User: The target is a DUF1285 domain-containing protein from Bradymonadales: MADQKPSPEIDPTLPEMVQDFLRAGGTLEEIRLDAGGTWLHEGLRFENERVVELFSRSVDRTEGGTWVLNVGRFTYPITVDDVGFFVERATWEEKEPRVWLSDGTQETLNLDSLRYAEGGRLYCTIKDGRFKARFKRGAYHAIASYLDQDDRGFLLRLPFETVRLLSAP

The starting nanobody is: EVKLVESGGGLVQPGGSLRLSCAASGFILSFSITGWYRQTPGKQRDLVADIFGGSLANYGDSVKGRFTISRDNTKNTVYLQMNSLKPEDTAVYYCARNGLDEGPGYLYWGQGTQVTVSS

Modelled complex:
Amino acid sequence: MADQKPSPEIDPTLPEMVQDFLRAGGTLEEIRLDAGGTWLHEGLRFENERVVELFSRSVDRTEGGTWVLNVGRFTYPITVDDVGFFVERATWEEKEPRVWLSDGTQETLNLDSLRYAEGGRLYCTIKDGRFKARFKRGAYHAIASYLDQDDRGFLLRLPFETVRLLSAP
Amino acid sequence: EVKLVESGGGLVQPGGSLRLSCAASGFILSFSITGWYRQTPGKQRDLVADIFGGSLANYGDSVKGRFTISRDNTKNTVYLQMNSLKPEDTAVYYCARNGLDEGPGYLYWGQGTQVTVSS
């Protein structure tokens, strides 16, 4: 027998309409944001660029920790494999480097938040520490010319600042 | 382009049931906002029910518990099952759809189908 309960814990910070649907045993069609930043509907890639752009601007997380899309009058729970936000472009050579995010916003890069992981993954924190964002390849390819290593690990020797590049947990 | 065709309206006695259908062509319904609105003469269109992504449904207060919206992706059709009908439900019922590609507030409308609840 599966060890799953018939009434799983439902995030009470979701809109009541969504809670009621789930409480009645409803099953949502899966909208998924994969680790590479691709949007999927029931495992198939969305092909309409305007819908993909709308979804990327609509990602949020409830106080209860549920990833959602806020589209029109609906809040729709989604599956997020790694991160809900991506760094599409970054500047590295300025005193206050900046990032351009997948939701169409931009902000100052917190260099102390940079973390690397195996497989060429690079992360930072965004939106006052609310979220982790993953760098797309086009956003970090330039760091190779600033990357250095000493006996304690990796460093980024940027024109205005040197920071220790720590591994992700 | 986008075409929405309603059917299933008609005359029914109080307490009866009807099932409205909205057949769509020219777009994919698998992940969209589709809804039913109704209008009586001299009044604006009121939301009856809408459904997002084929799963999450929202209902007007006066129809909760009596009406059910659903979707059949294989037929590209959205349905409104209307039970326990009352004379107050008499109206022209319109299907409306947003495929999200024009923005979340943009709606395509059908031509409407008359529902009459009378003895």
């Amino acid at each position: 027998m599966a060890d799953q309960k018939p009434s799983p814990e439902i995030d009470p910070t979701l809109p009541e309409m969504v809670q009621d649907f789930l409480r009645a045993g409803g099953t949502l069609e899966e909208i998924r944001l994969d680790a590479g930043g691709t949007w999927l509907h029931e495992g198939l890639r969305f092909e309409n660029e305007r819908v993909v752009e709308l979804f990327s601007r609509s990602v949020d997380r409830t106080e209860g920790g549920t990833w959602v899309l806020n589209v029109g009058r609906f809040t729709y729970p989604i599956t997020v494999d790694d991160v809900g936000f991506f760094v599409e472009r970054a500047t590295w050579e300025e005193k206050e480097p900046r990032v351009w995010l997948s939701d169409g916003t931009q902000e100052t890069l917190n260099l102390d938040s940079l973390r690397y992981a195996e497989g060429g993954r690079l992360y930072c924190t965004i939106k006052d520490g609310r979220f982790k964002a993953r760098f797309k390849r086009g956003a970090y390819h330039a760091i190779a010319s600033y990357l250095d290593q000493d006996d304690r690990g990796f460093l980024l020797r940027l024109p205005f600042e040197t920071v220790r590049l720590l591994s992700a947990p | 382009e986008v075409k929405l065709v309603e059917s299933g309206g008609g005359l029914v006695q109080p307490g009866g049931s009807l099932r409205l259908s909205c057949a769509a062509s020219g777009f994919i319904l698998s992940f969209s906002i589709t809804g039913w609105y109704r209008q009586t003469p001299g009044k604006q269109r009121d939301l009856v029910a809408d459904i997002f992504g084929g799963s999450l449904a929202n209902y007007g207060d006066s129809v909760k518990g009596r009406f059910t919206i659903s979707r059949d992706n294989t037929k590209n059709t959205v349905y409104l099952q209307m039970n326990s009908l009352k004379p107050e439900d008499t109206a022209v019922y319109y299907c409306a759809r947003n495929g999200l590609d024009e923005g979340p507030g943009y709606l395509y409308w059908g031509q409407g189908t008359q529902v009459t609840v009378s003895s």

Where do they meet?

Model: Every structure and outcome here is computed, not measured. Numbering runs sequentially along each chain.

The site is largely hydrophobic. The binder's Phe31, in CDR1, sits among target Ile31, His41, Phe46, Phe55 and Tyr76. Its CDR2 residues Phe52 and Leu56 cover target Phe74 and Tyr76, while its Asp50 forms a salt bridge with target Arg73. In CDR3, Leu100 meets target Leu54.

User: Could mutating the binder's Ser30 to Arg and Glu102 to Asp weaken the interaction?

Model: Unlikely; the pair is predicted to strengthen it and becomes the running best. In CDR1, Ser30 only grazes target Glu29 and His41, whereas the longer, positive arginine pairs with that glutamate and rests against the histidine. CDR3 position 102 has no steady contact before or after, though this step cannot separate the two effects.

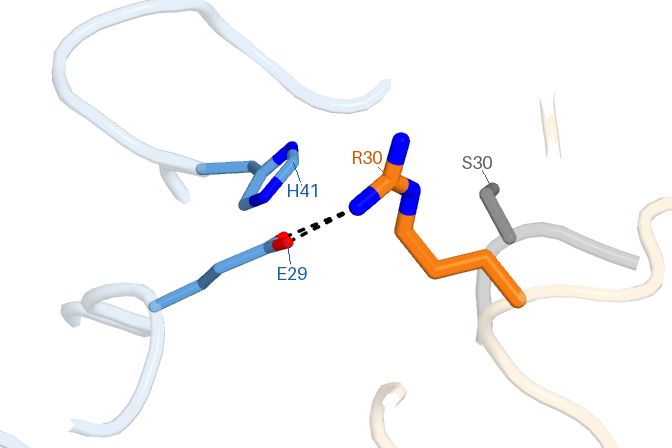
Ser30 to Arg near target Glu29 and His41, with the old binder overlaid on the new pose, the old side chain gray, the new orange and target residues blue. The close-ups each come from a single predicted structure, whose polar contacts are dashed; the text counts only contacts that most of the models share.

User: Where does a variant with Phe31 to Ile, Gly53 to Glu and Leu56 to Glu stand against the running best?

Model: Far behind in predicted binding, so it is dropped. It has no reliable pose. Losing the Phe31 ring and putting charge where Leu56 meets target Phe21, Leu28, Phe74 and Tyr76 plausibly both disrupt hydrophobic packing.

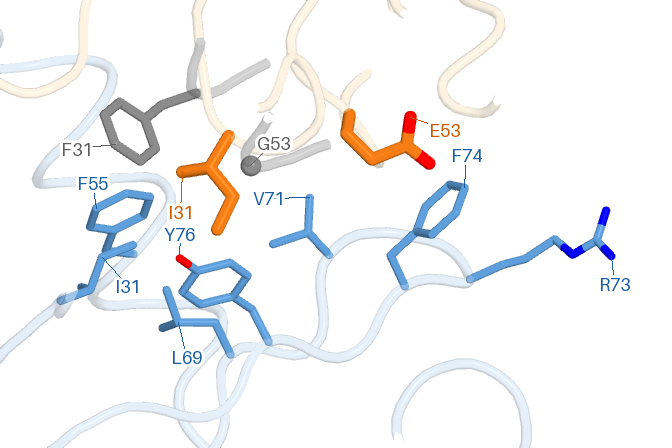
Phe31 to Ile and Gly53 to Glu, with target Ile31, Phe55, Phe74 and Tyr76.

User: Do Phe31 to Tyr and Ala57 to Thr give better affinity?

Model: No, predicted affinity is far poorer, and neither is kept. Tyrosine gains a hydrogen bond to target His41 but loses target Ile31, so its hydroxyl may fit this pocket badly. CDR2 position 57 stays marginal to the interface.

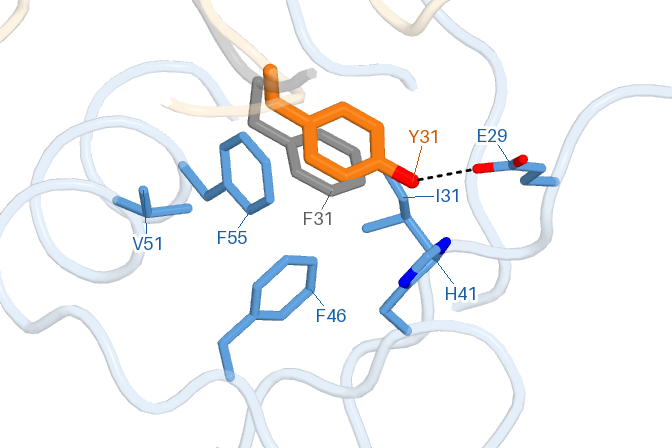
Phe31 to Tyr, with target Ile31, His41, Phe46 and Phe55.

User: What do Ile33 to Gln and Gly53 to Met do to binding?

Model: Nothing notable; predicted binding holds steady, so the running best stands. In CDR1, Gln33 keeps target Phe74 and trades Val71 for Gly72. In CDR2, Met53 reaches target Glu29, Ile31 and Tyr76, but the binder's Phe31 loses target Ile31. Gains and losses may cancel.

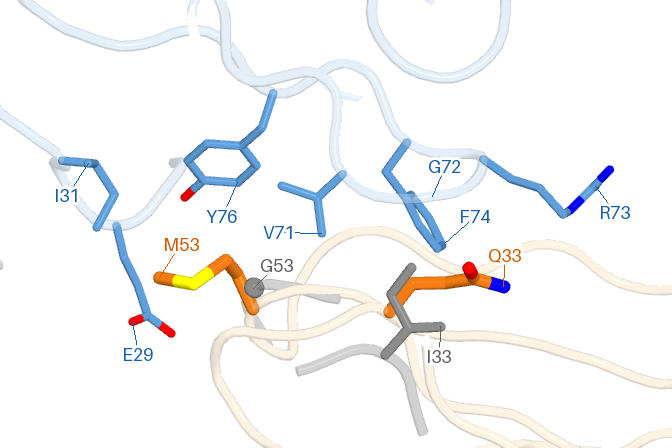
Ile33 to Gln and Gly53 to Met, with target Glu29, Ile31, Gly72, Phe74 and Tyr76.

User: Say whether Ser55 to Tyr with Tyr106 to Leu hurts or helps.

Model: It hurts predicted binding and is discarded. In CDR2, Tyr55 keeps serine's contact with target Phe21 and adds Leu28, while CDR3 position 106 has no steady partner. The contacts do not explain the decline.

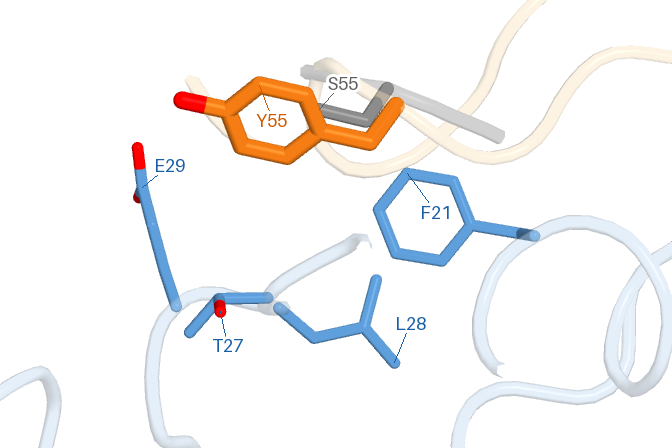
Ser55 to Tyr, with target Phe21 and Leu28.

User: Could Ala57 to Leu, Asn58 to Glu and Pro104 to Thr weaken the interaction?

Model: Yes, a large loss is predicted, and none is kept. No dependable pose emerges. In CDR2, Asn58 normally lies against target Met17, Arg73 and Phe74, and added bulk and charge may disturb that edge. Replacing the proline could also loosen CDR3.

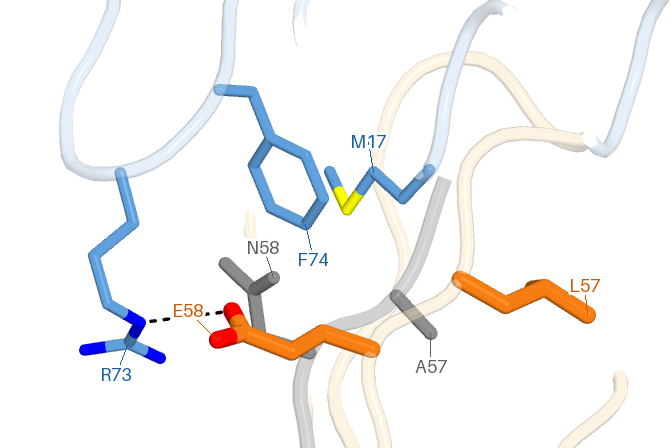
Asn58 to Glu and Ala57 to Leu, with target Met17, Arg73 and Phe74.

User: Where do Arg30 to Gln, Gly53 to Met and Ala57 to Val leave the binder?

Model: About level with the running best in the predictions, so they are not adopted. Gln30 gives up the salt bridge to target Glu29, while Met53 again meets target Glu29, Ile31 and Tyr76, perhaps compensating. Val57 hardly reaches the target.

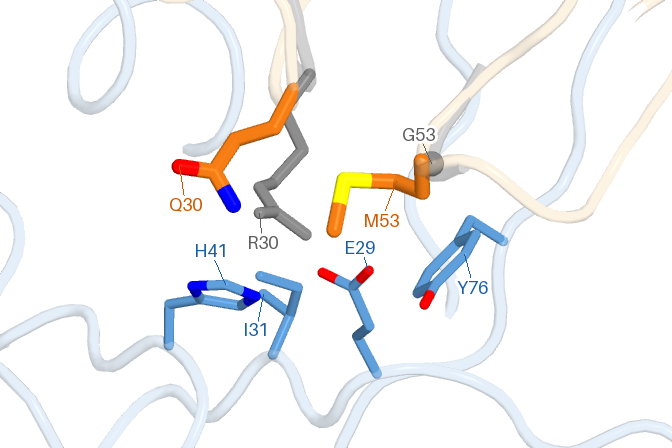
Gly53 to Met and Arg30 to Gln, with target Glu29, Ile31, His41 and Tyr76.

User: Do Phe31 to Leu, Ser55 to Ala and Leu100 to Val improve affinity?

Model: No, computed affinity is far poorer, and all are dropped. Leu31 loses target Phe55, and Val100 lacks the backbone hydrogen bond that Leu100 makes to target Arg57. Ala55 still touches target Phe21. The pocket may need phenylalanine's reach, though that mutation is not isolated.

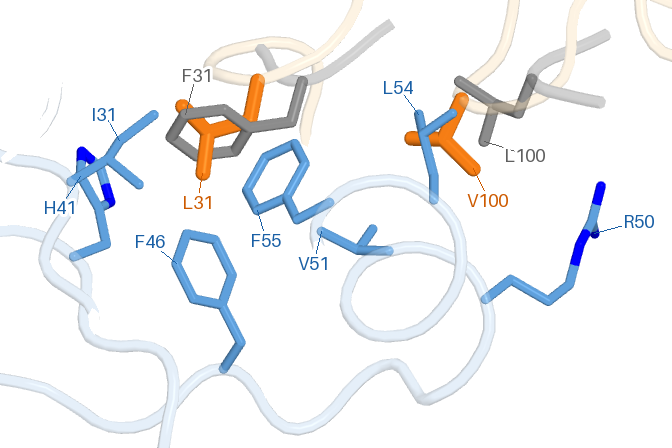
Phe31 to Leu and Leu100 to Val, with target His41, Phe46, Leu54 and Phe55.

User: What does Phe52 to Leu do to binding?

Model: It strengthens predicted binding and joins the running best. Leucine keeps target Phe74 and Tyr76 but releases Val71, and the binder's Phe31 gains target Tyr76. The smaller side chain may let the loops settle better, even though Arg30 loses its salt bridge and Ile33 loses target Val71.

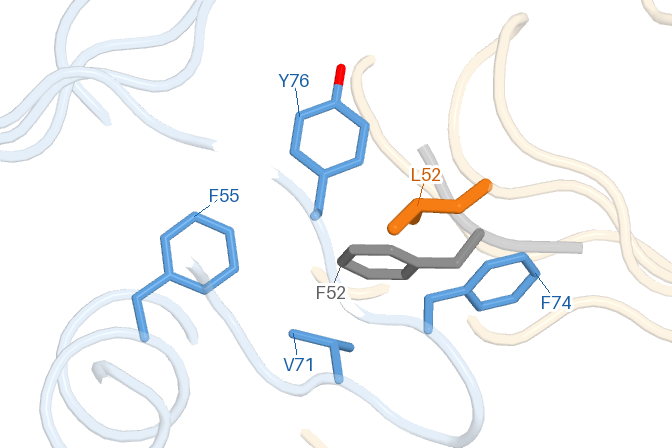
Phe52 to Leu, with target Val71, Phe74 and Tyr76.

User: Say whether Asp50 to Glu, Asn58 to Gly and Asp101 to Ile hurt or help.

Model: Together they hurt modelled binding and are set aside. Glu50 preserves the salt bridge to target Arg73, and Ile101 in CDR3 gains target Val71. Gly58, lacking a side chain, largely loses target Met17 and Phe74, which may outweigh that gain.

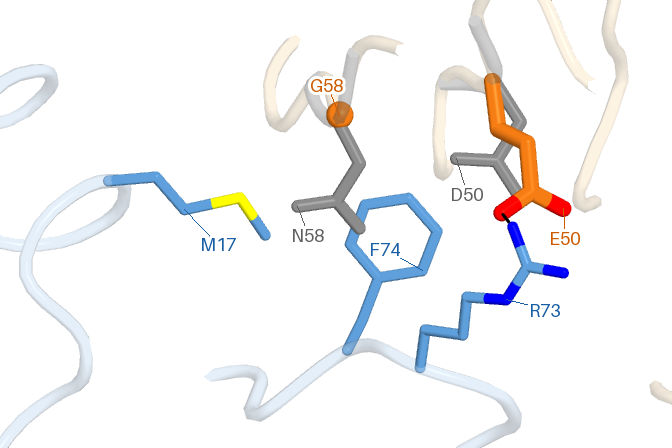
Asp50 to Glu and Asn58 to Gly, with target Met17, Arg73 and Phe74.

User: Could Ser55 to Leu, Ala57 to Tyr and Leu100 to Met weaken the interaction?

Model: Yes, they are expected to weaken it greatly, so the running best stays. The variant cannot be placed reliably. Larger CDR2 side chains might crowd target Phe21 and Met17, and methionine might fit target Phe55 and Val71 less well than Leu100 does.

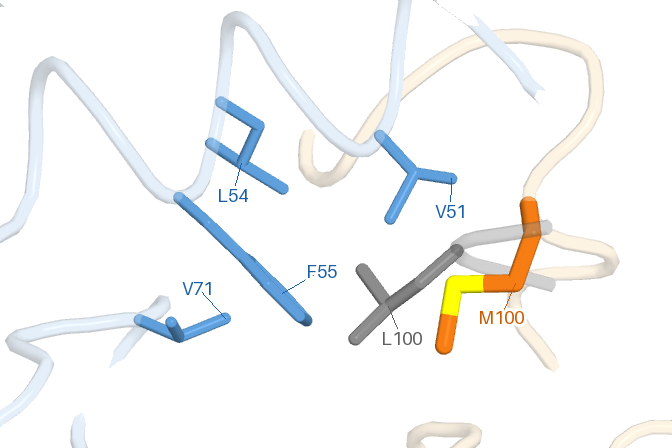
Leu100 to Met, overlaid on the earlier design's pose, with target Leu54, Phe55 and Val71.

User: Where does a variant with Thr34 to Ser, Asp101 to Thr and Gly105 to Asp stand?

Model: Ahead in predicted binding, making it the running best. Asp101 only brushes target Asn48, while the neutral threonine settles against it. The binder's Leu29 also gains target Phe46. Positions 34 in CDR1 and 105 in CDR3 make no lasting contact, but could contribute through loop shape.

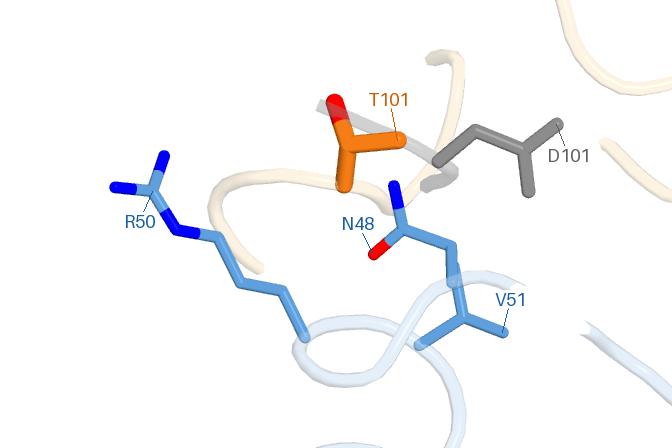
Asp101 to Thr, with the old binder overlaid on the new pose, beside target Asn48, Arg50 and Val51.

User: Does Asp50 to Tyr give better affinity?

Model: No, predicted affinity is far poorer, so aspartate stays. Tyrosine still touches target Phe74 but cannot form the salt bridge with Arg73. The binder's Leu29, Leu47 and Leu100 also lose contacts. This lone mutation suggests that the charge pair anchors the interface, although tyrosine's bulk may matter too.

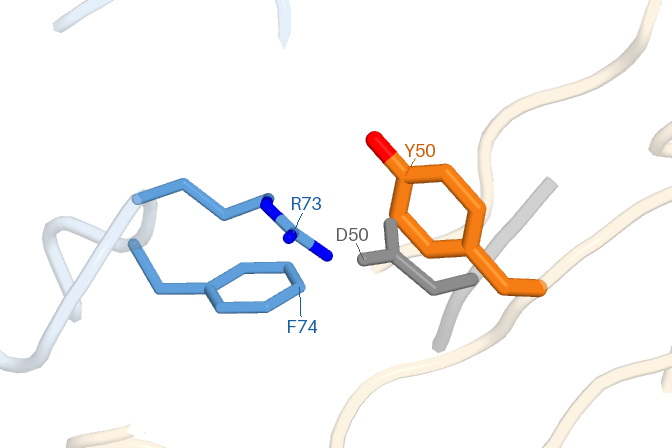
Asp50 to Tyr, with target Arg73 and Phe74.

User: What do Asp50 to Gln, Leu56 to Trp and Tyr106 to Gln do?

Model: They sharply weaken predicted binding and are rejected. There is no trustworthy pose, but glutamine removes the charge facing target Arg73. Tryptophan may also overfill the space Leu56 occupies among target Met17, Val18, Phe21, Leu28, Phe74 and Tyr76.

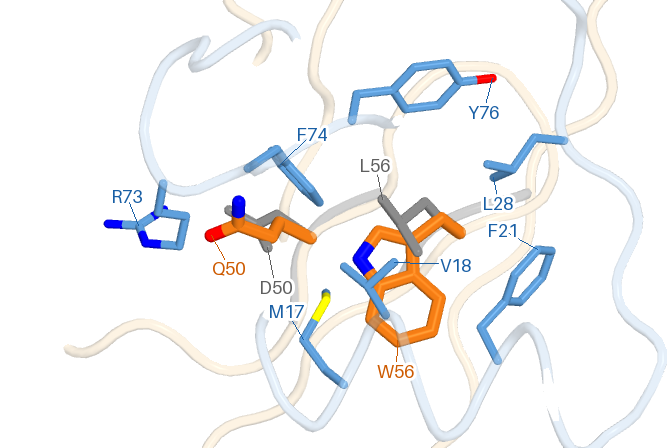
Leu56 to Trp and Asp50 to Gln, overlaid on the earlier design's pose, with target Phe21, Leu28, Arg73 and Phe74.

User: Say whether Leu52 to Val, Gly54 to Ala and Thr101 to Ser hurt or help.

Model: They hurt computed binding and are not kept. Val52 retains target Phe74 and Tyr76, and Ala54 retains a backbone hydrogen bond to target Glu29. However, Ser101 only skims target Asn48, and the binder's Leu47, Leu56 and Leu100 lose target Arg73, Phe74 and Val71 respectively, suggesting a looser fit.

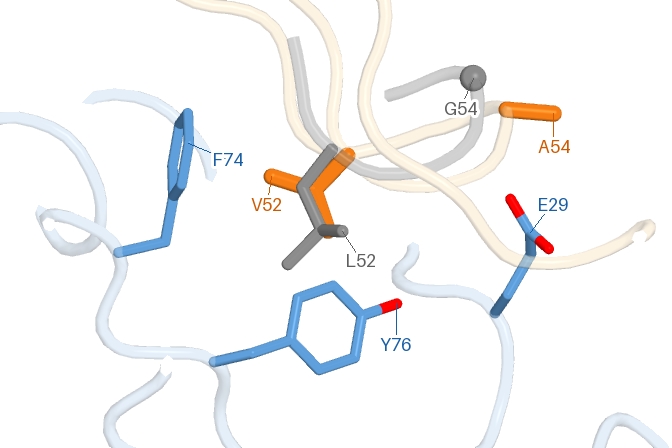
Leu52 to Val and Gly54 to Ala, with target Glu29, Phe74 and Tyr76.

User: Which design is best overall?

Model: The one carrying Ser30 to Arg, Thr34 to Ser, Phe52 to Leu, Asp101 to Thr, Glu102 to Asp and Gly105 to Asp: EVKLVESGGGLVQPGGSLRLSCAASGFILRFSISGWYRQTPGKQRDLVADILGGSLANYGDSVKGRFTISRDNTKNTVYLQMNSLKPEDTAVYYCARNGLTDGPDYLYWGQGTQVTVSS

It is predicted to bind far better than the start, with a confidently modelled interface.

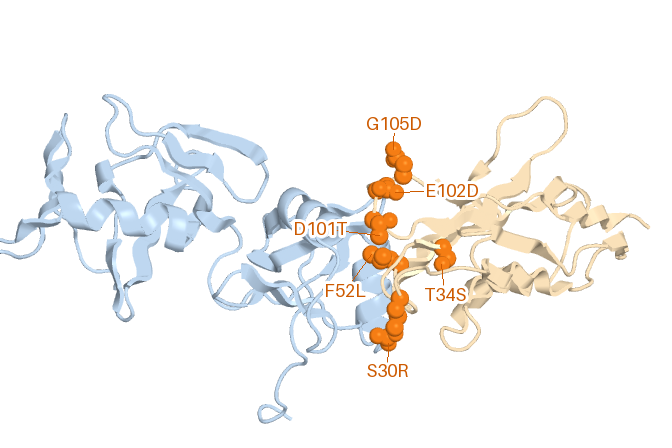
The final complex, with the target pale blue, the binder pale orange and side chains that differ from the start as orange spheres.

User: What does this target want from a binder?

Model: The predictions favor closely fitted hydrophobic side chains on the binder: Phe31 in the aromatic pocket, Leu52 and Leu56 over target Phe74 and Tyr76, and Leu100 against target Leu54, Phe55 and Val71. They also favor a negative charge at binder position 50, facing target Arg73. In the final model, Thr101 meets target Asn48 and Asp102 forms a salt bridge with target Arg50.

They disfavor replacing Phe31, removing the charge at 50, putting charge or bulk at 56, and placing large side chains at 55 or 57. Only positions 50 and 52 are mutated alone, so the other preferences are less certain.